The target is a peptidase M15 family protein from Rickettsieae, possibly a single domain of it.

Target sequence: MYKKLSRKYYIPYFTHSELACKQTGKIVLAEGFAEKLIELRNIFGKSMPVVSGCRTREYNTKIKGAKNSFHIYDYPHHSGKGCCAVDIATTDSNYRGNLTALAWSLGWSVGIHKNFLHIDRRIDYTTSNQIMFLYD

Starting nanobody, numbered sequentially along the chain: QVQLVESGGGLVQAGGSLRLSCAASGSIFSSFAMGWYRQAPGKQRELVATIISGGNTFYADSVKGRFTISRDNAKNTVYLQMNSLKPEDTAVYYCRHLFLQEKTFLDYWGQGTQVTVSS

The two are predicted to dock like this:
């Protein structure tokens, strides 16, 4: 069952278009995810430009995303039943190192790509431990 | 293969100060991040402060301006200077050290040191 966004899920710092699915324009976040994203942003203290948030399963496949990506909101594959991942645009080495270390310290899993950082809250919705990985 | 040993905890009056130390020993890899966490009875463990390999620091809002994290790379030691202590700071404090080795992150925790702040 999807968690419908309410006025309580308005996300400071982040625009609707940043978080919305590119295909549908919809935002469906896993319960509790917005609070964790706000916590990270507050402590980090710098802009976090989101280049990908919510994805339908169809859109995720189209862009060659992982089969059970934590960006997916319209197919339940974890207990949160919504998106619990964002990709943050960055190529600056200092920015990338700082955000990676802080996100990990706050319980996020982190994927490091040359053009962005993927961060997700899989530990809140699955039995998985935190992981950190590099994109090819 | 890495052991983290915290020290410097104890009982202190409100308004006082303590300095925590965490020494890393054993097979030491490239340090990526070091940090302090705390857990009060019945509460979840929370980040207090972190320092990364480039020297930048991040603090929880509840301790900003009162606590300072620092490190001594030659001694593989991270410190937490805690000033203006409040009863709400009472907790077990844990050191955490994240190492990077060949695309693998190695995550170690200390056993904890008790900090008690009396009113």
């Amino acid at each position: 069952m999807y968690k419908k966004l309410s006025r309580k899920y308005y996300i400071p710092y982040f625009t609707h278009s940043e978080l919305a699915c590119k295909q549908t324009g919809k935002i469906v976040l896993a319960e509790g995810f917005a609070e964790k994203l706000i916590e990270l942003r507050n402590i980090f203290g710098k802009s976090m430009p989101v280049v990908s948030g919510c994805r339908t399963r169809e859109y995720n496949t189209k862009i060659k995303g992982a089969k059970n990506s934590f960006h997916i909101y319209d197919y339940p594959h974890h207990s949160g039943k919504g998106c619990c991942a964002v990709d943050i645009a960055t190529t600056d080495s200092n920015y990338r190192g700082n955000l990676t270390a802080l996100a990990w310290s706050l319980g996020w899993s982190v994927g490091i790509h040359k053009n962005f950082l993927h961060i997700d809250r899989r530990i809140d919705y699955t039995t998985s431990n935190q992981i950190m990985f590099l994109y090819d | 293969q890495v052991q983290l040993v915290e020290s410097g905890g104890g009982l202190v009056q409100a308004g006082g100060s303590l300095r925590l130390s965490c020494a890393a020993s054993g097979s030491i890899f490239s340090s990526f991040a070091m940090g302090w966490y705390r857990q009060a009875p019945g509460k979840q463990r929370e980040l207090v402060a972190t320092i990364i390999s480039g020297g930048n620091t991040f603090y929880a809002d509840s301790v900003k301006g009162r606590f300072t994290i620092s490190r001594d790379n030659a001694k593989n030691t991270v410190y937490l200077q805690m000033n203006s202590l409040k009863p709400e700071d009472t907790a077990v404090y844990y050191c955490r050290h994240l190492f990077l080795q060949e695309k693998t992150f190695l995550d170690y925790w200390g056993q904890g040191t008790q900090v008690t702040v009396s009113s």

Every structure and outcome here comes from computation, and no binding has been measured.

Q: What does the substitution R96N do in the nanobody's CDR3?

A: It is predicted to weaken binding sharply. R96 forms a hydrogen bond with Q130 in a target loop, whereas the variant cannot be placed on the target with confidence. Asparagine can also form hydrogen bonds, but it probably lacks the reach or the positive charge needed here. The starting sequence remains the working design.

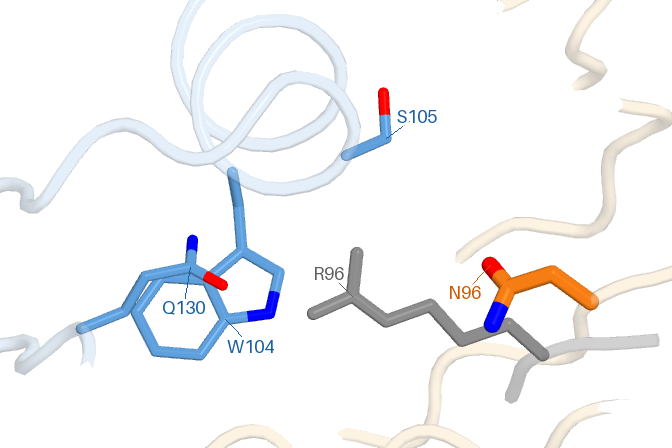
R96N is shown near target W104, S105 and Q130, with the old side chain in gray, the new one in orange and target residues in blue. These views use one predicted model apiece and draw its polar contacts as dashes; some don't hold up in repeat predictions, and the text doesn't count them.

Q: How does Q101E, also in the binder's CDR3, compare?

A: It ranks about level with the working design. Neither glutamine nor glutamate keeps up a contact with the target, so the added negative charge seems to matter little. Binder R96 gains a contact with target W104 without apparent benefit, and Q101 stays.

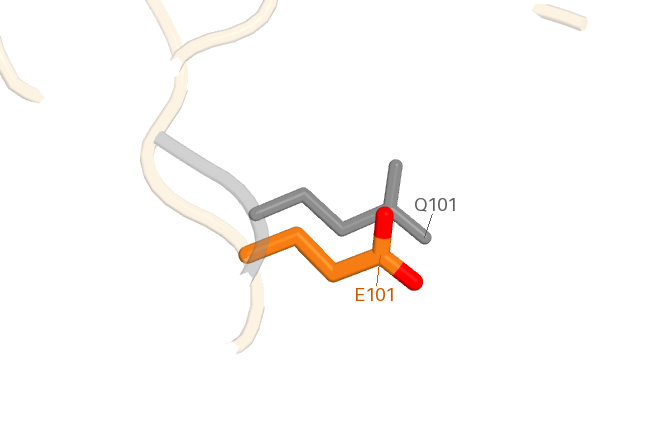
In this view of Q101E, no target residue is near enough to be drawn.

Q: What happens with L98Y in the binder's CDR3?

A: Predicted affinity is much lower. Binder L98 rests against W104 on a target helix, and with tyrosine the model finds no reliable binding arrangement. The large, rigid ring may not fit the space that leucine occupies beside the tryptophan. The substitution is dropped.

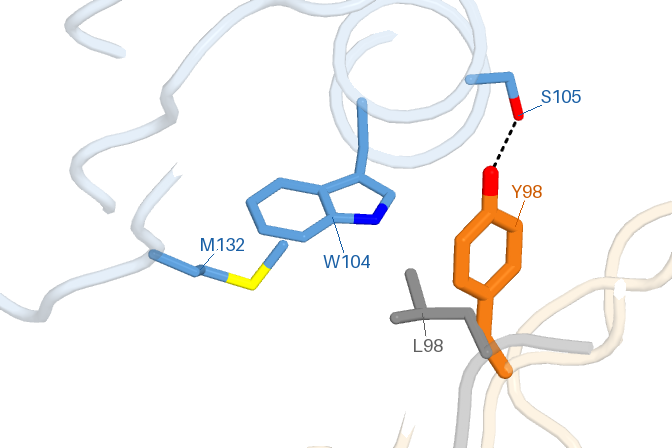
L98Y is shown with target W104, S105 and M132.

Q: What is the effect of I52V in the binder's CDR2?

A: It ranks higher and enters the working design. Valine touches the same helical target residues as isoleucine, N98 and A101, while the hydrogen bond from binder R96 to target Q130 disappears. These contacts do not explain the gain. Possibly a side chain one carbon smaller, but still nonpolar, sits more comfortably against the helix.

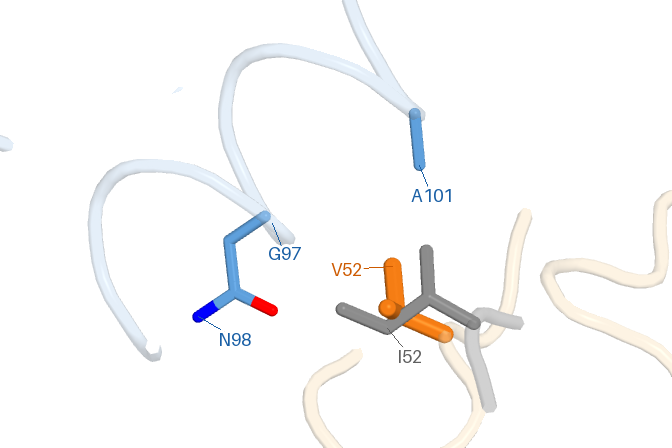
I52V is shown with target G97, N98 and A101.

Q: How does the binder fare with T57A in CDR2 and L98I in CDR3 together?

A: The pair is predicted to stabilize the complex, and both are carried forward. Binder position 57 has no lasting target contact as threonine or alanine. I98 keeps leucine's contact with target W104, and binder L100 now meets M132 on a target strand. Isoleucine's different branching could adjust how CDR3 lies, but this step cannot assign the gain to either substitution.

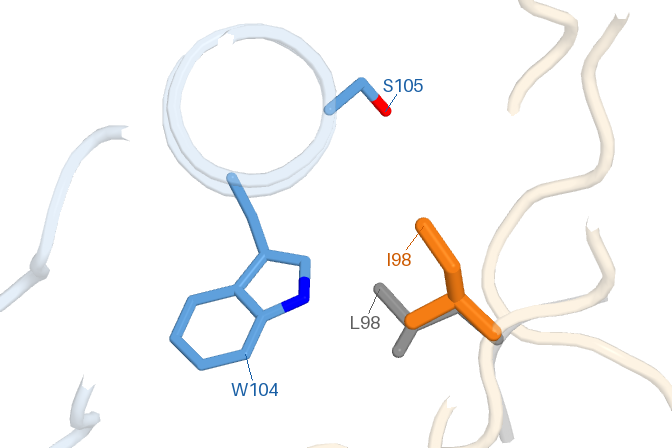
L98I is shown with target W104 and S105.

Q: What follows from F32L in the binder's CDR1?

A: The change is computed to be strongly unfavorable. Leucine still touches target A101, as phenylalanine does, but binder L100 loses its contact with target M132. A broad aromatic ring may cover the helix better or help support CDR3, although the contacts alone hardly account for so large a drop. F32 is retained.

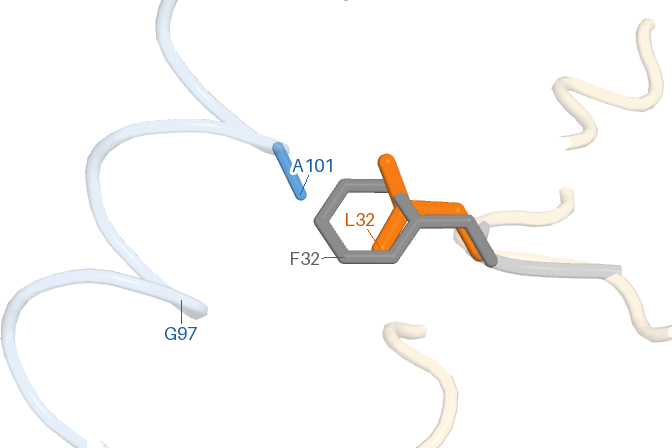
F32L is shown with target G97 and A101.

Q: What does V52T do in the binder's CDR2?

A: The variant ranks far lower. V52 lies against target A101, while the threonine version yields no trustworthy model of the complex. The two side chains have almost the same shape, so the likely cost is a hydroxyl facing alanine's methyl group, which offers no hydrogen-bond partner. Valine stays.

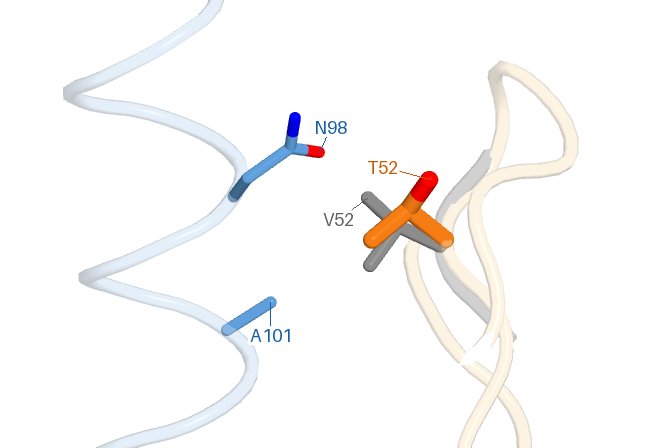
V52T is shown near target N98 and A101, with the variant laid onto the earlier design's pose.

Q: And N56T, further along CDR2?

A: This is predicted to strengthen binding, so T56 joins the working design. Both asparagine and threonine touch target N98 and form a hydrogen bond with it, leaving no new contact to explain the improvement. Threonine is shorter and less flexible, and may hold that bond at a lower cost in lost motion.

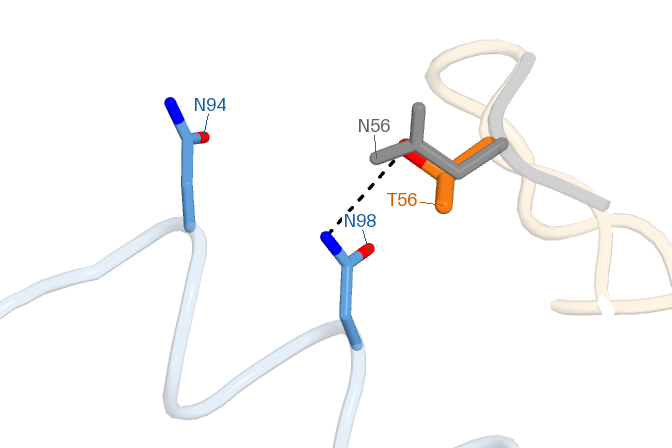
N56T is shown with target N94 and N98.

Q: What comes of combining M34A in the binder's CDR1 with F58Y in its CDR2?

A: Together they are predicted to destabilize the complex greatly. Binder position 34 has no persistent target contact before or after, and Y58 meets the same target residues as F58: I43, F44, N98 and L102. However, binder T50 loses its hydrogen bond to target S105, and binder T56 loses both its bond and its packing with target N98.

The added hydroxyl might disturb a mostly nonpolar patch, or removing methionine might loosen the nanobody's core. The two effects cannot be separated, and neither substitution is kept.

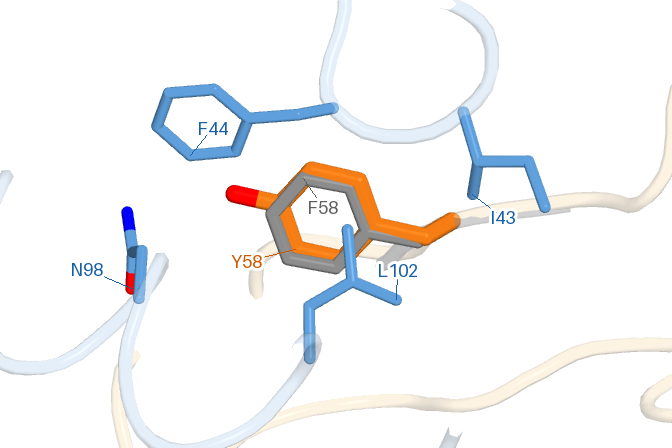
F58Y is shown with target I43, F44, N98 and L102.

Q: How does F99L in the binder's CDR3 turn out?

A: Predicted affinity is essentially unchanged. Neither residue consistently touches the target, which suggests that this ring contributes little to the interface. Neighboring L100 loses its contact with target M132 at no evident cost. The working design keeps F99.

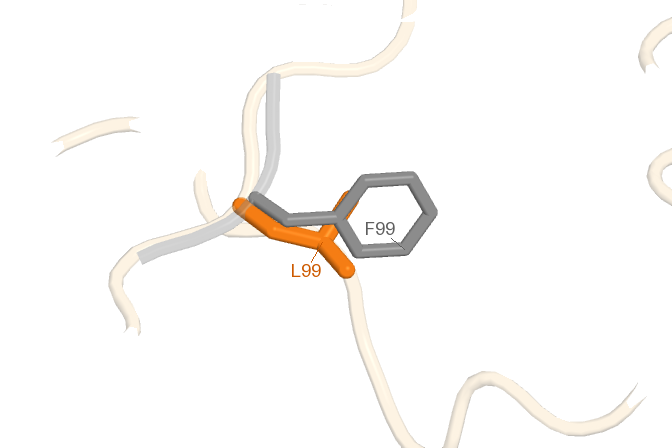
F99L is shown with no target residue close enough to appear.

Q: What is the result of V52K in the binder's CDR2?

A: It is predicted to weaken binding severely. Valine's contact with target A101 gives way to a complex that cannot be modelled with confidence. Lysine is long and charged, so its failure fits the inference from isoleucine, valine and threonine that this site prefers a compact nonpolar group. The substitution is discarded.

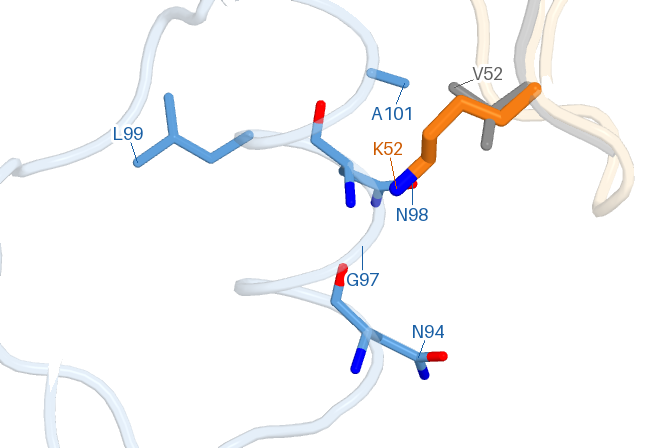
V52K, laid onto the earlier design's pose, is shown with target residues including G97, N98 and A101.

Q: What does L100I do in the binder's CDR3?

A: The ranking hardly moves. Leucine touches target M132, whereas isoleucine has no regular target contact. As with F99L, this contact can be lost without a clear penalty, so it appears to be peripheral. L100 remains.

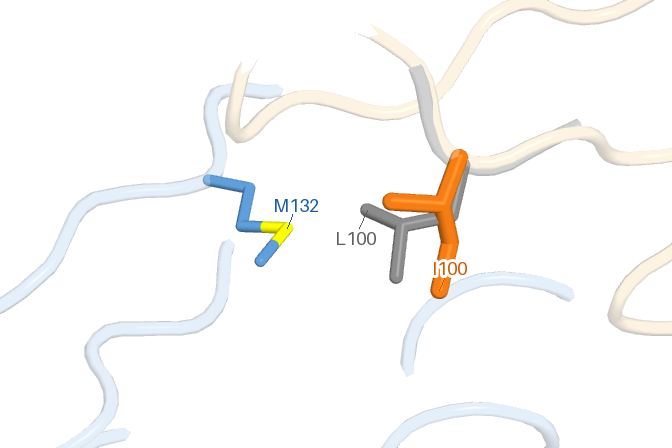
L100I is shown with target M132.

Q: How does the design respond to F105A in the binder's CDR3?

A: It ranks much lower. Binder F105 bridges T100 and W104 on the target helix and M132 on the strand, and the alanine variant has no dependable placement. A methyl group cannot span that surface, so the substitution probably removes a hydrophobic anchor. Phenylalanine is kept.

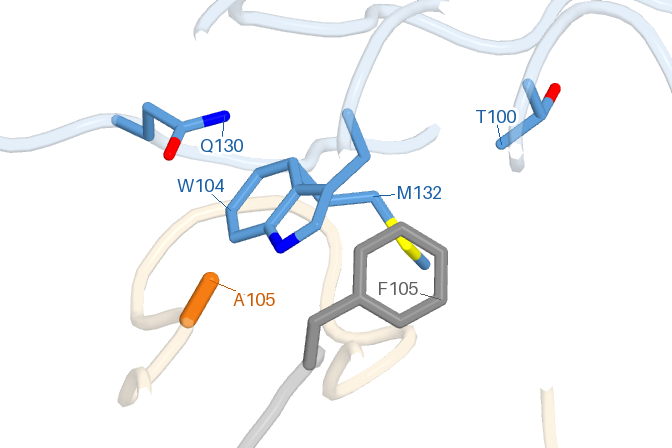
F105A, laid onto the earlier design's pose, is shown with target T100, W104, Q130 and M132.

Q: What about R96A in the binder's CDR3?

A: It is computed to be highly unfavorable, and R96 stays. In the working design, the arginine now donates a hydrogen bond to the backbone of target S105. With alanine, the binding arrangement becomes uncertain. Asparagine also fared badly, which suggests that arginine's long, charged side chain matters even though its partner varies between models.

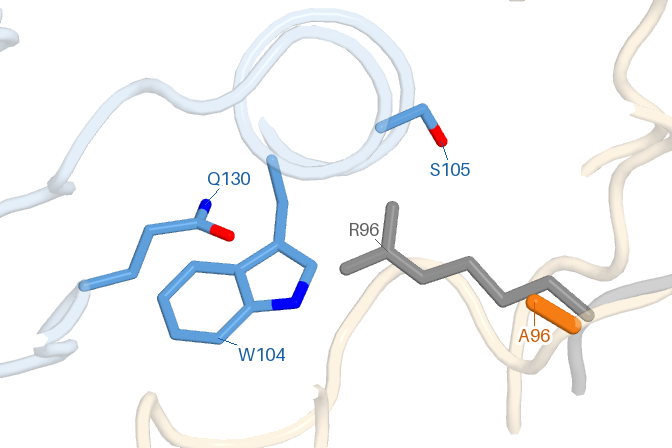
R96A, laid onto the earlier design's pose, is shown with target W104, S105 and Q130.

Q: What does V52T do when the binder also carries T56?

A: Predicted affinity is again far lower. V52 contacts target A101, and the threonine variant once more gives no convincing complex. The change at binder position 56 does not appear to make a hydroxyl acceptable here, and valine is retained.

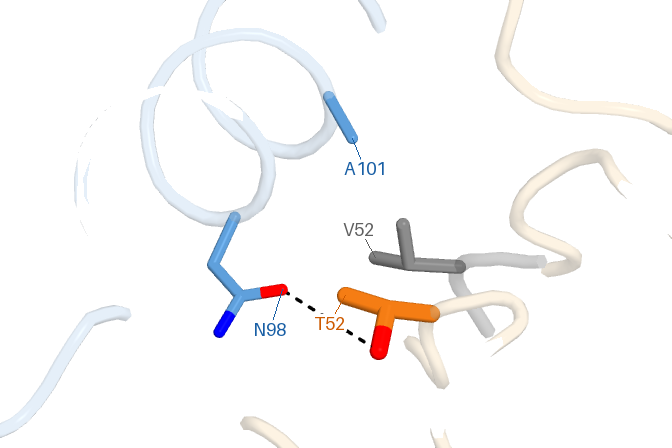
V52T is shown with target N98 and A101.

The best design overall carries I52V, N56T, T57A and L98I. It ranks far higher than the starting nanobody, and its interface is predicted with confidence.

Final sequence: QVQLVESGGGLVQAGGSLRLSCAASGSIFSSFAMGWYRQAPGKQRELVATIVSGGTAFYADSVKGRFTISRDNAKNTVYLQMNSLKPEDTAVYYCRHIFLQEKTFLDYWGQGTQVTVSS

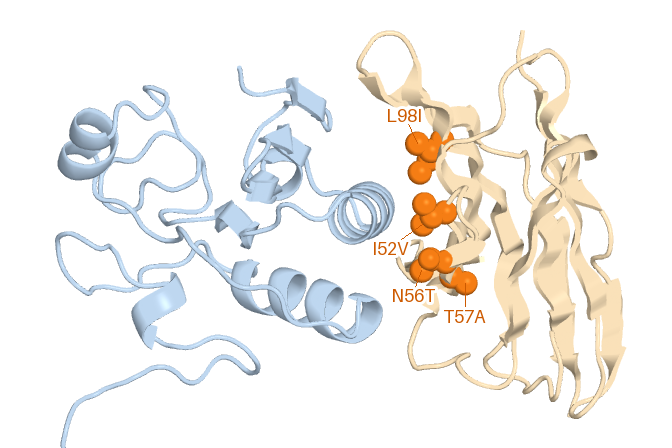
The whole final complex is shown with the target in pale blue, the binder in pale orange and the side chains that differ from the start as orange spheres.

The predictions favor a binder that covers the target helix from N98 to L106 with closely fitted nonpolar side chains. They prefer a small valine at binder position 52 against target A101, and an aliphatic residue such as isoleucine at binder position 98 against target W104. Phenylalanine suits binder position 32, over target T100 and A101, and binder position 105, across target T100, W104 and M132. Binder F58 covers the patch around target I43, F44 and L102, though it is never varied alone.

Among polar contacts, the predictions favor arginine at binder position 96, bonding to the target S105 backbone, and threonine at binder position 56, bonding to target N98. The final model also has hydrogen bonds from binder Y37 and T50 to target S105 and from binder D107 to target W104. Binder L47 touches target L106, and binder K103 touches target L134. These supporting positions remain untested.

The substitutions tried at binder positions 99, 100 and 101 make little predicted difference. The predictions argue against polar or charged groups at binder position 52, tyrosine at 98, smaller side chains at 32, 96 or 105, and the combination of M34A with F58Y.